# Editing a minibinder against nucleoside 2-deoxyribosyltransferase

A tyrosine projects from a helix in the middle of this binding site, offering a flat ring for hydrophobic contact and a hydroxyl for hydrogen bonding. It belongs to our target, nucleoside 2-deoxyribosyltransferase from Candidatus Magasanikbacteria. The binder is a 76-residue miniprotein with two helices and a looping tail.

Every structure and outcome here is computed rather than measured, so a change in binding means a change in how a model judges the predicted interface.

The target sequence: MNIQFLASTKGGRELHKTYRDIVSLLETYGTVHGKHLTETSLTVHGETSLSSTAILDREIATLAHADLIVAEVTTPSLGVGYLIAIAVEKKKQVLCFYQGEHTDKLSAIIRGNDAIQLHLYKTREDIQHILETEI

The starting binder: HKGEEEDEEEEQMMQEIAYALLMMLARIRSFLDEAREAGDEEAAEIIEKALRILEKKIFAFFDNEGFGLDAAAAQQ

Predicted structure:
Amino acid sequence: MNIQFLASTKGGRELHKTYRDIVSLLETYGTVHGKHLTETSLTVHGETSLSSTAILDREIATLAHADLIVAEVTTPSLGVGYLIAIAVEKKKQVLCFYQGEHTDKLSAIIRGNDAIQLHLYKTREDIQHILETEI
Amino acid sequence: HKGEEEDEEEEQMMQEIAYALLMMLARIRSFLDEAREAGDEEAAEIIEKALRILEKKIFAFFDNEGFGLDAAAAQQ
């Protein structure tokens, strides 16, 4: 099973721990792409800006080969949103995690899309249970 | 009304508009995929050029935390 992990790099250090938790759990189910999102150092420098179309194409190509898309959507991101939208158009299984008690701040387009399996979580154990149920 | 509530409502509205535009981009990309699968290279070229322009304009317009399209897409 090929799994694409998507998350905002703007989520702060607390969410980066959660990203690591999600990736480690996902690795028990298959090969995970996007593990670099669990690192504190990100490559958004000149190389990224010089090859930005190529980087997008590479992410879309990886997503196209994925059997499952898993996104952490607590922090809004245009890039994550675009890749989720592309995954939905490709009829991929899309599993979204949102931290907290309610999704009032989350886009209604994500909340209301029946093609997206949206789940609230607070703990690693919540994530683990959701994955056991949905995978 | 309170300024904070209006700012939050405007921000939420801008986020909704951004996501709607991203869904439209994804739909256009699916047309690109269909043109490629059909072997219609002329159509594929036109659609891809339009898509690249729209991607740049939408991401630039929403001012995504000082990053262009690729930083947000690749490094989330």

That tyrosine is the target's Tyr82, and the binder initially surrounds it with Leu22, Leu25 and Arg29 from its first helix and Glu55 and Phe59 from its second. Each step makes replacements in the working design, the best binder so far, and is compared with it.

## Gln12Leu, Met23Phe and Ala74Pro

Is binding enhanced by Gln12Leu, Met23Phe and Ala74Pro together? Yes, it is predicted to be enhanced.

On the first helix, Gln12 only brushes the target's loop from Asp104 to Ser107, whereas leucine settles against Lys105. Phe23 keeps methionine's contacts with the target's Ala85 and Ile109 and also reaches Val88, so its ring plausibly covers this hydrophobic patch better. Position 74, in the tail, makes no lasting contact either way. The binder also repositions, and no single replacement can take the credit. All three enter the working design.

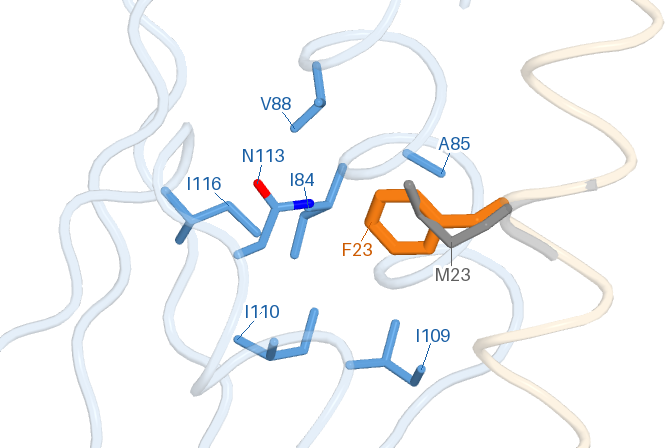
Met23Phe near the target's Ala85, Val88 and Ile109, with the old side chain in gray, the new one in orange and target residues in blue. Only one of the repeated predictions is pictured each time, with dashes for its possible hydrogen bonds; the discussion ignores those that don't recur across predictions.

## Leu69Thr

Does the Leu69Thr variant bind more tightly than the working design? No, predicted binding is essentially unchanged.

Leu69, in the tail, rests against the target's Leu78. The smaller, more polar threonine only grazes it, and the binder sits a little differently. This hydrophobic contact seems dispensable, and the working design stays as it is.

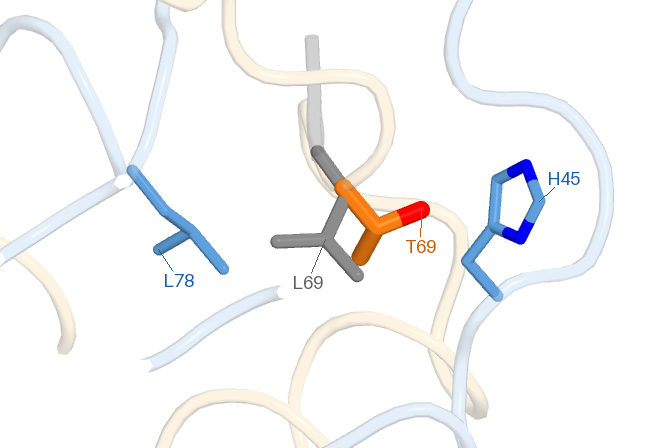
Leu69Thr with the target's His45 and Leu78.

## Ala71Lys

Should we worry that Ala71Lys might wreck binding? No, it seems to leave predicted binding alone.

Ala71 has no steady partner. In a shifted complex, the long lysine reaches the target's Thr48 and hydrogen bonds to its Ser52. A flexible side chain on a loop may lose about as much in freedom as it gains from such contacts. Alanine stays.

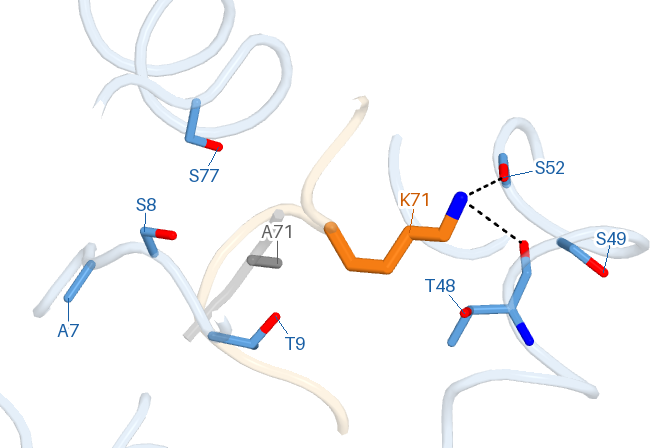
Ala71Lys with target residues including Thr48, Ser49 and Ser52.

## Gln15Thr, Asp70Thr and Ala72Gln

How does a variant with Gln15Thr, Asp70Thr and Ala72Gln bind compared with the working design? In the model, it binds just as well.

Gln15, on the first helix, touches the target's Pro76 and Ser107 and hydrogen bonds to the Ser107 backbone. The shorter threonine just skims Pro76. In the tail, Thr70 trades aspartate's contacts with the target's Lys10 and Ser77 for a backbone hydrogen bond with Leu78, while Gln72, like alanine, makes only glancing contact. Either these interactions matter little or the changes cancel. None is kept.

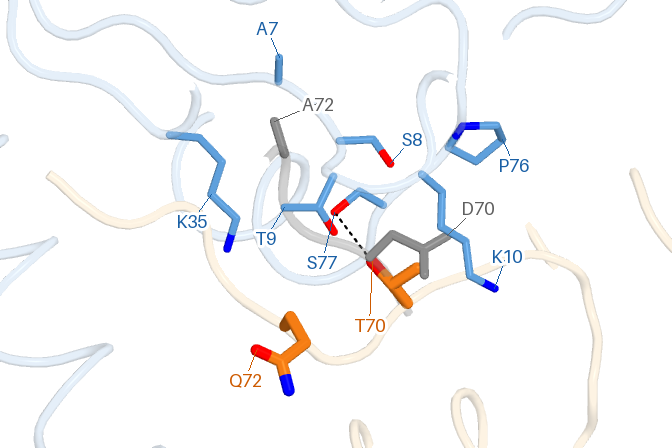
Asp70Thr and Ala72Gln near the target's Thr9, Lys10, Pro76 and Ser77.

## Ala71His

Where should Ala71His rank against the working design? Level with it, by prediction.

Histidine offers a ring and hydrogen-bonding groups where alanine has no steady contact, yet it only brushes the target's Gly79. The binder's Asp70 gains a hydrogen bond to the target's Ser77 without evident benefit, and the replacement is set aside.

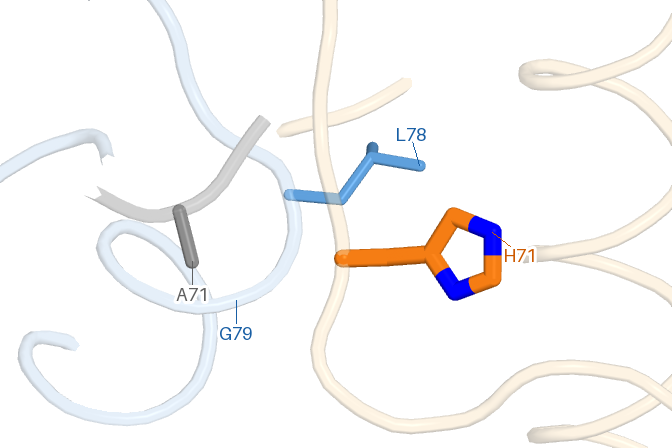
Ala71His beside the target's Leu78 and Gly79, with the old binder overlaid on the new pose.

## Leu22Ala

Could Leu22Ala weaken the interaction with the target? Unlikely; it is predicted to strengthen it.

Leu22 sits in the middle of the first helix, against the target's Leu78, Gly81 and Tyr82. Alanine retains only Tyr82. However, the binder's Ala26 now meets that ring too, and its Gln15 adds a hydrogen bond to the backbone of the target's Lys105.

A reasonable inference is that leucine crowds this spot, and that a methyl group lets the helix seat more comfortably. As the only replacement, Ala22 earns the credit and joins the working design.

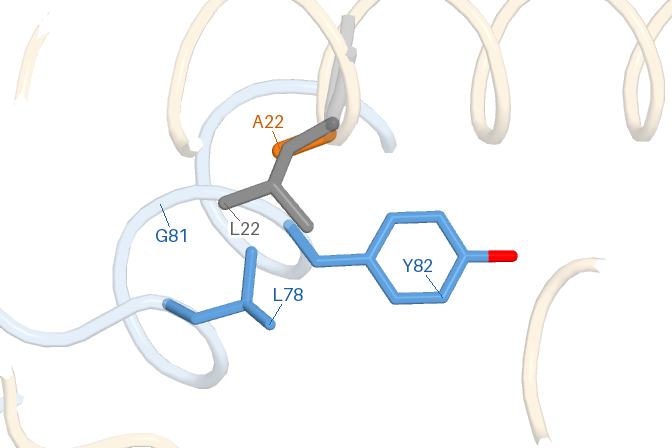
Leu22Ala facing the target's Leu78, Gly81 and Tyr82.

## Asp63Asn, Leu69Tyr and Ala72Arg

Do Asp63Asn, Leu69Tyr and Ala72Arg enhance binding? No, the prediction is essentially unaltered.

Position 63, on the second helix, has no stable contact before or after. Tyr69 keeps leucine's contact with the target's Pro76 but loses Ser77, and Arg72 stretches to the target's Leu42, beyond alanine's reach. As the binder shifts, its Pro74 leaves the target's Val80 and Leu83. The tail appears to swap one set of modest contacts for another, and nothing is carried forward.

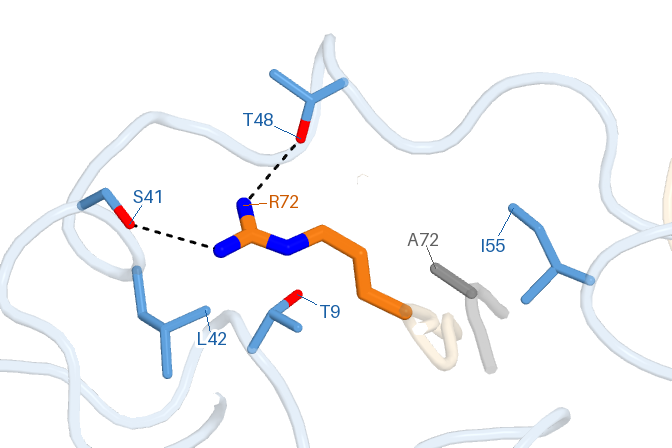
Ala72Arg near the target's Thr9, Leu42 and Thr48, with the old binder overlaid on the new pose.

## Glu16Ile and Arg29Ala

Does a variant with Glu16Ile and Arg29Ala bind more tightly? No, its predicted binding is weaker.

Glu16 hydrogen bonds to the target's Ser107 and the backbone of Ala108. Isoleucine still touches Ser107, but its side chain cannot make those bonds. Farther along the first helix, Arg29 lies against the target's Ile60 and Ile86 and hydrogen bonds to Tyr82, while alanine scarcely reaches the tyrosine. Either loss could explain the decline, and both replacements are dropped.

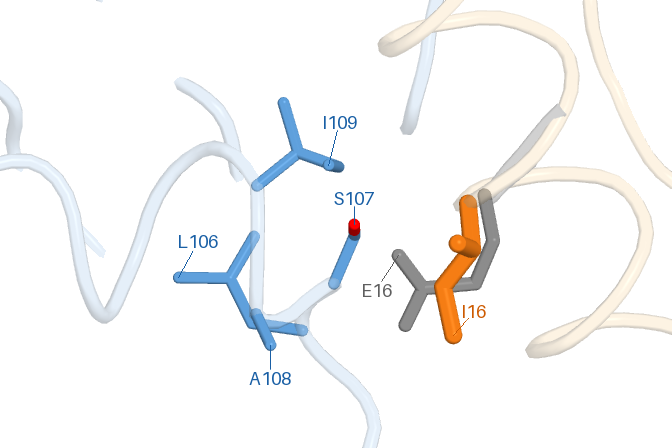
Glu16Ile beside the target's Leu106, Ser107, Ala108 and Ile109.

## Gln75Glu

Is Gln75Glu a reason to worry about binding? No, the model suggests it makes no real difference.

Near the tail's tip, Gln75 touches the target's His36 and Ile55, and its backbone hydrogen bonds to His36. Glutamate, similar in shape but charged, keeps only the contact with His36. The lost interactions appear to count for little, and glutamine remains.

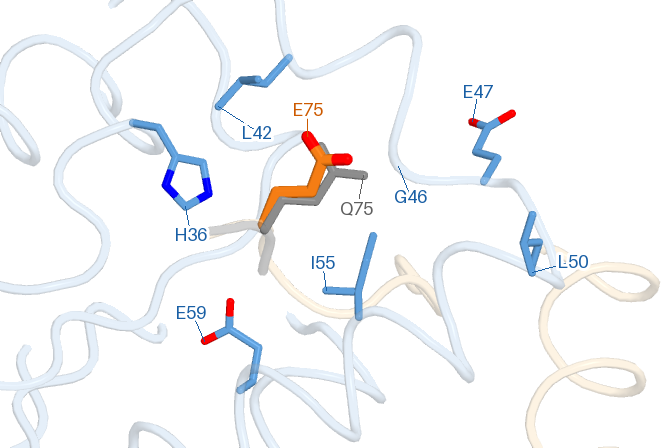
Gln75Glu with target residues including His36, Leu42 and Ile55.

## Tyr19Ile

How does the Tyr19Ile variant's binding compare? It is expected to match that of the working design.

Tyr19, on the first helix, spans the target's Pro76, Gly81, Ser107, Ile109 and Ile110 and hydrogen bonds to the Ser77 backbone. Isoleucine keeps Ser107 and both isoleucines as the binder shifts. That suggests hydrophobic contact with this patch matters more than the ring or its hydroxyl. With nothing gained, tyrosine stays.

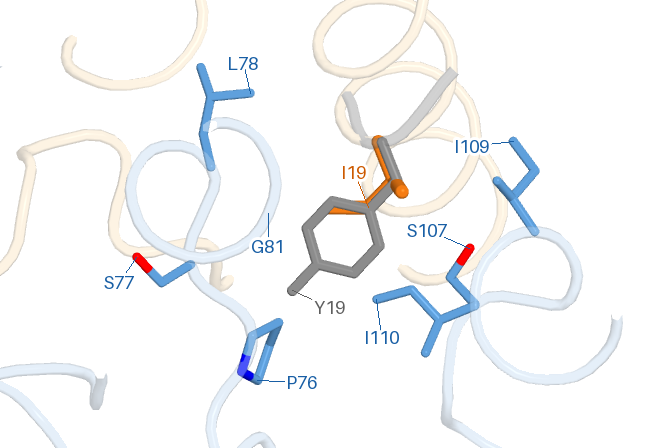
Tyr19Ile among the target's Pro76, Ser77, Ser107, Ile109 and Ile110.

## Leu25Trp, Leu51Trp and Ala71His

How should a variant with Leu25Trp, Leu51Trp and Ala71His be ranked? Far below the working design in predicted binding.

Trp25 keeps leucine's contact with the target's Tyr82 and adds Leu56. Position 51, on the second helix, only grazes Tyr82 with either residue, and His71 loses even alanine's faint contacts. The binder moves, breaking the hydrogen bonds from its Arg29 to the target's Tyr82 and from its Tyr19 to the target's Ser77.

Ala71His was harmless alone in an earlier design, so suspicion falls on the tryptophans, whose bulk may disturb how the helices fit around Tyr82. All three are discarded.

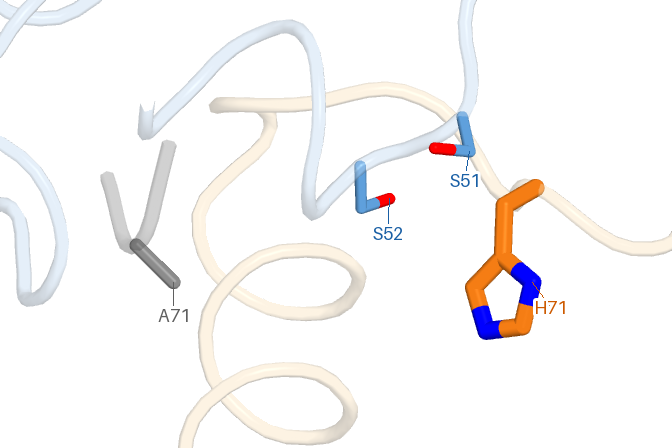
Ala71His near the target's Ser51 and Ser52, with the old binder overlaid on the new pose.

## Glu8Tyr

Might Glu8Tyr weaken the interaction? Probably not; predicted binding stays similar.

Glu8, early in the first helix, forms a salt bridge with the target's Lys105. Tyrosine instead leans on that lysine and hydrogen bonds to the backbone of the target's Asp104. This edge of the interface seems to accept either solution, and Glu8 is retained.

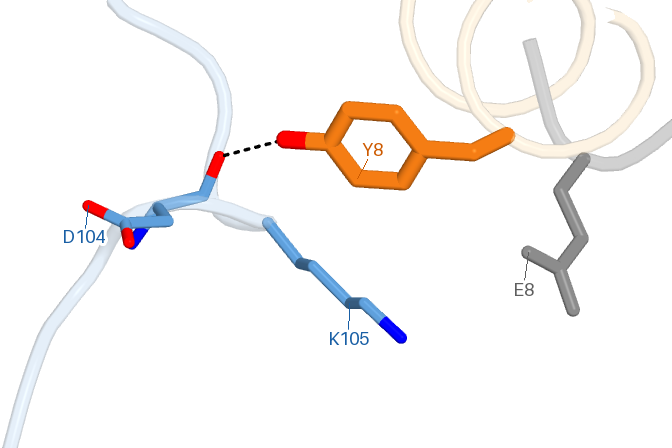
Glu8Tyr with the target's Asp104 and Lys105.

## Glu16Asp and Gly68Pro

Is binding enhanced by Glu16Asp with Gly68Pro? Yes, the model predicts that it is.

Asp16 preserves glutamate's hydrogen bonds to the target's Ser107 and Ala108 with a shorter side chain. At the base of the tail, Gly68 hardly meets the target's Pro76, whereas proline nestles against Lys10, Pro76 and Ser77 and forms a backbone hydrogen bond with Leu78. The binder resettles, bringing its Leu12 to the target's Leu106 and its Ala20 to the target's Ile109.

Proline may stiffen the tail in a useful shape, and aspartate may draw the helix closer, but their effects cannot be separated. Both enter the working design.

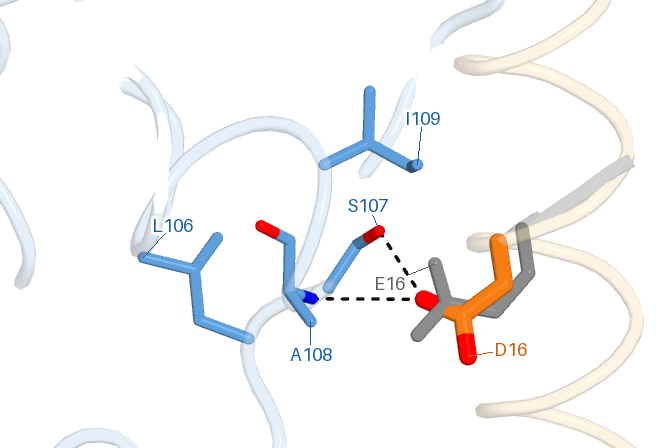
Glu16Asp beside the target's Ser107, Ala108 and Ile109.

## Ala22Pro and Leu51Phe

Does a variant with Ala22Pro and Leu51Phe bind more tightly? No, binding is predicted to be far weaker.

Pro22 touches the target's Leu78 and Gly81 as well as Tyr82, much as leucine once did. Phe51, like Leu51, only skims Tyr82. Elsewhere, the binder's Asp33 loses its salt bridge to the target's Lys90, and its Tyr19 loses the bond to the target's Ser77.

Proline lacks the backbone hydrogen that a helix needs and may distort this one. However, both variants with an aromatic residue at position 51 fare very poorly, so phenylalanine is also a suspect. Neither replacement is kept.

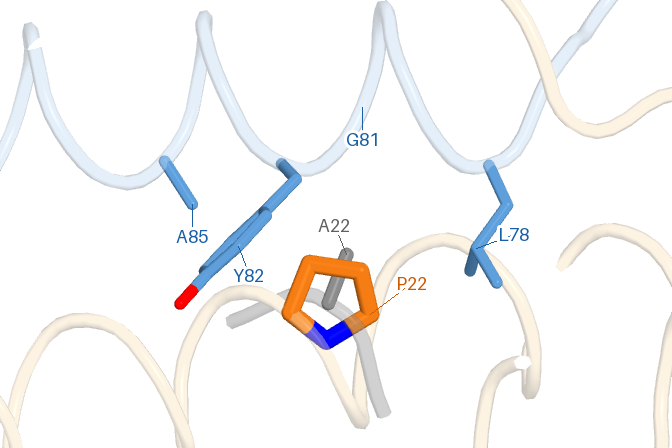
Ala22Pro facing the target's Leu78, Gly81, Tyr82 and Ala85.

## Glu8Pro, Glu55Lys and Pro68Gln

Should we worry about combining Glu8Pro, Glu55Lys and Pro68Gln? Yes, binding is predicted to worsen.

Pro8 gives up glutamate's hold on the target's Lys105. Lys55 still touches the target's Tyr82 but trades glutamate's hydrogen bond to it for a salt bridge with Asp57. Of proline's target partners, Gln68 retains only Lys10. The binder shifts, and its Arg29 also loses its bond to Tyr82.

Since Glu8Tyr gave up the Lys105 salt bridge harmlessly, the lost Tyr82 bonds or a looser tail look like better explanations, though proline could also unsettle the first helix. The working design stands.

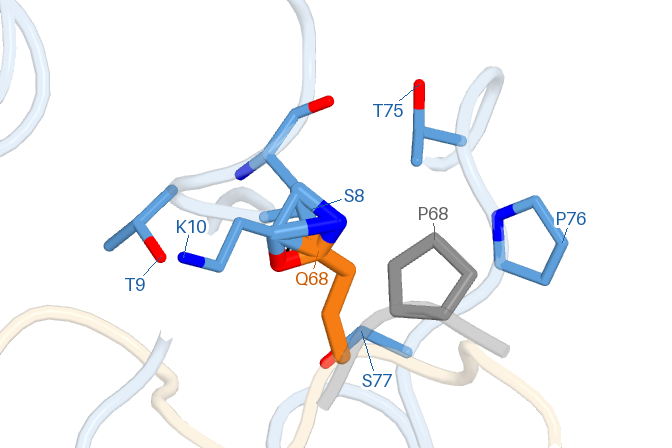
Pro68Gln near the target's Lys10, Pro76 and Ser77.

## Phe59Trp

How does the Phe59Trp variant bind relative to the working design? About equally well, according to the model.

Phe59, on the second helix, covers the target's Leu78, Gly79 and Tyr82. Tryptophan keeps Leu78 and Tyr82 but loses Gly79. There seems to be room for a larger ring but no reward for it, so phenylalanine stays.

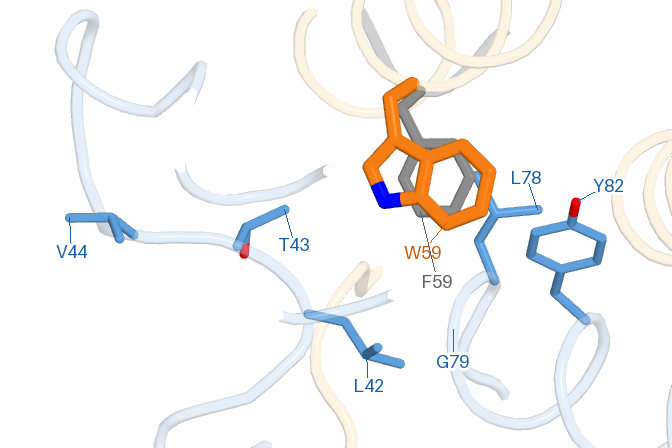
Phe59Trp with target residues including Leu78, Gly79 and Tyr82.

## Leu69Thr, Ala71Gly and Ala73Pro

Where does a variant with Leu69Thr, Ala71Gly and Ala73Pro rank? Its predicted binding is level with the working design's.

Thr69 maintains leucine's contact with the target's Leu78 and its backbone bond to Gly79. Gly71 replaces alanine's glancing contacts with a backbone hydrogen bond to the target's Ala7. Pro73 meets the target's Phe5, Ala7 and Tyr19, where alanine touched Gly34. The contacts do not explain why these additions bring no benefit, and the replacements are left out.

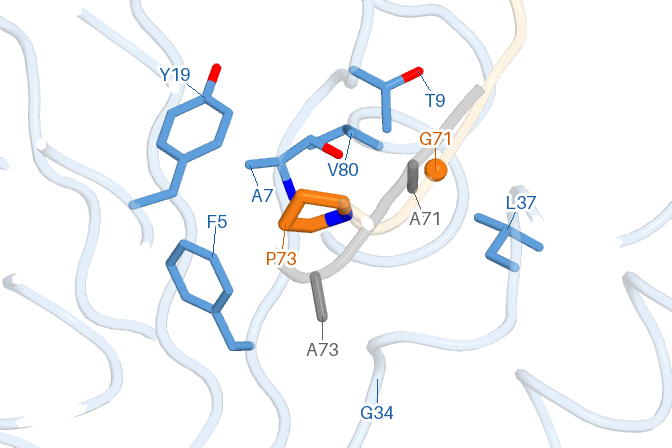
Ala71Gly and Ala73Pro near the target's Phe5, Ala7, Tyr19 and Gly34.

## The resulting design

The best design carries Gln12Leu, Glu16Asp, Leu22Ala, Met23Phe, Gly68Pro and Ala74Pro. It is predicted to bind far better than the starting binder, and its interface is modelled with confidence.

The final binder: HKGEEEDEEEELMMQDIAYALAFMLARIRSFLDEAREAGDEEAAEIIEKALRILEKKIFAFFDNEGFPLDAAAPQQ

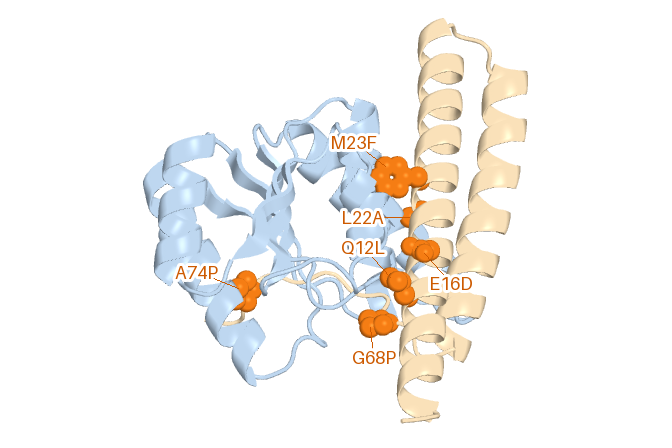
The whole final complex, with the target in pale blue, the binder in pale orange and side chains that differ from the start as orange spheres.

## What this target wants

The predictions favor a close, uncrowded fit around the target's Tyr82. On the binder, that means alanine rather than leucine at 22, which is the only gain traced to a single replacement, along with leucine at 25 and an aromatic ring at 59. Arg29 and Glu55 supply hydrogen bonds to the tyrosine, and the Arg29 bond is lost in most of the variants predicted to be weaker.

Along the binder's first helix, the model favors hydrophobic side chains at 19 and 23 for the patch around the target's Ile109, and a hydrogen bond acceptor at 16 for the target's Ser107 and Ala108. The binder's Leu12, Asp16, Phe23 and Pro68 all make plausible contacts, but each arrives with other replacements. Beyond Pro68, the tail tolerates varied side chains, and extra contacts there do not reliably help.

The predictions argue against proline within the first helix, bulky aromatics at 25 or 51, and removing the polar groups at 16, 29 or 55, although each of these warnings comes from replacements made in combination.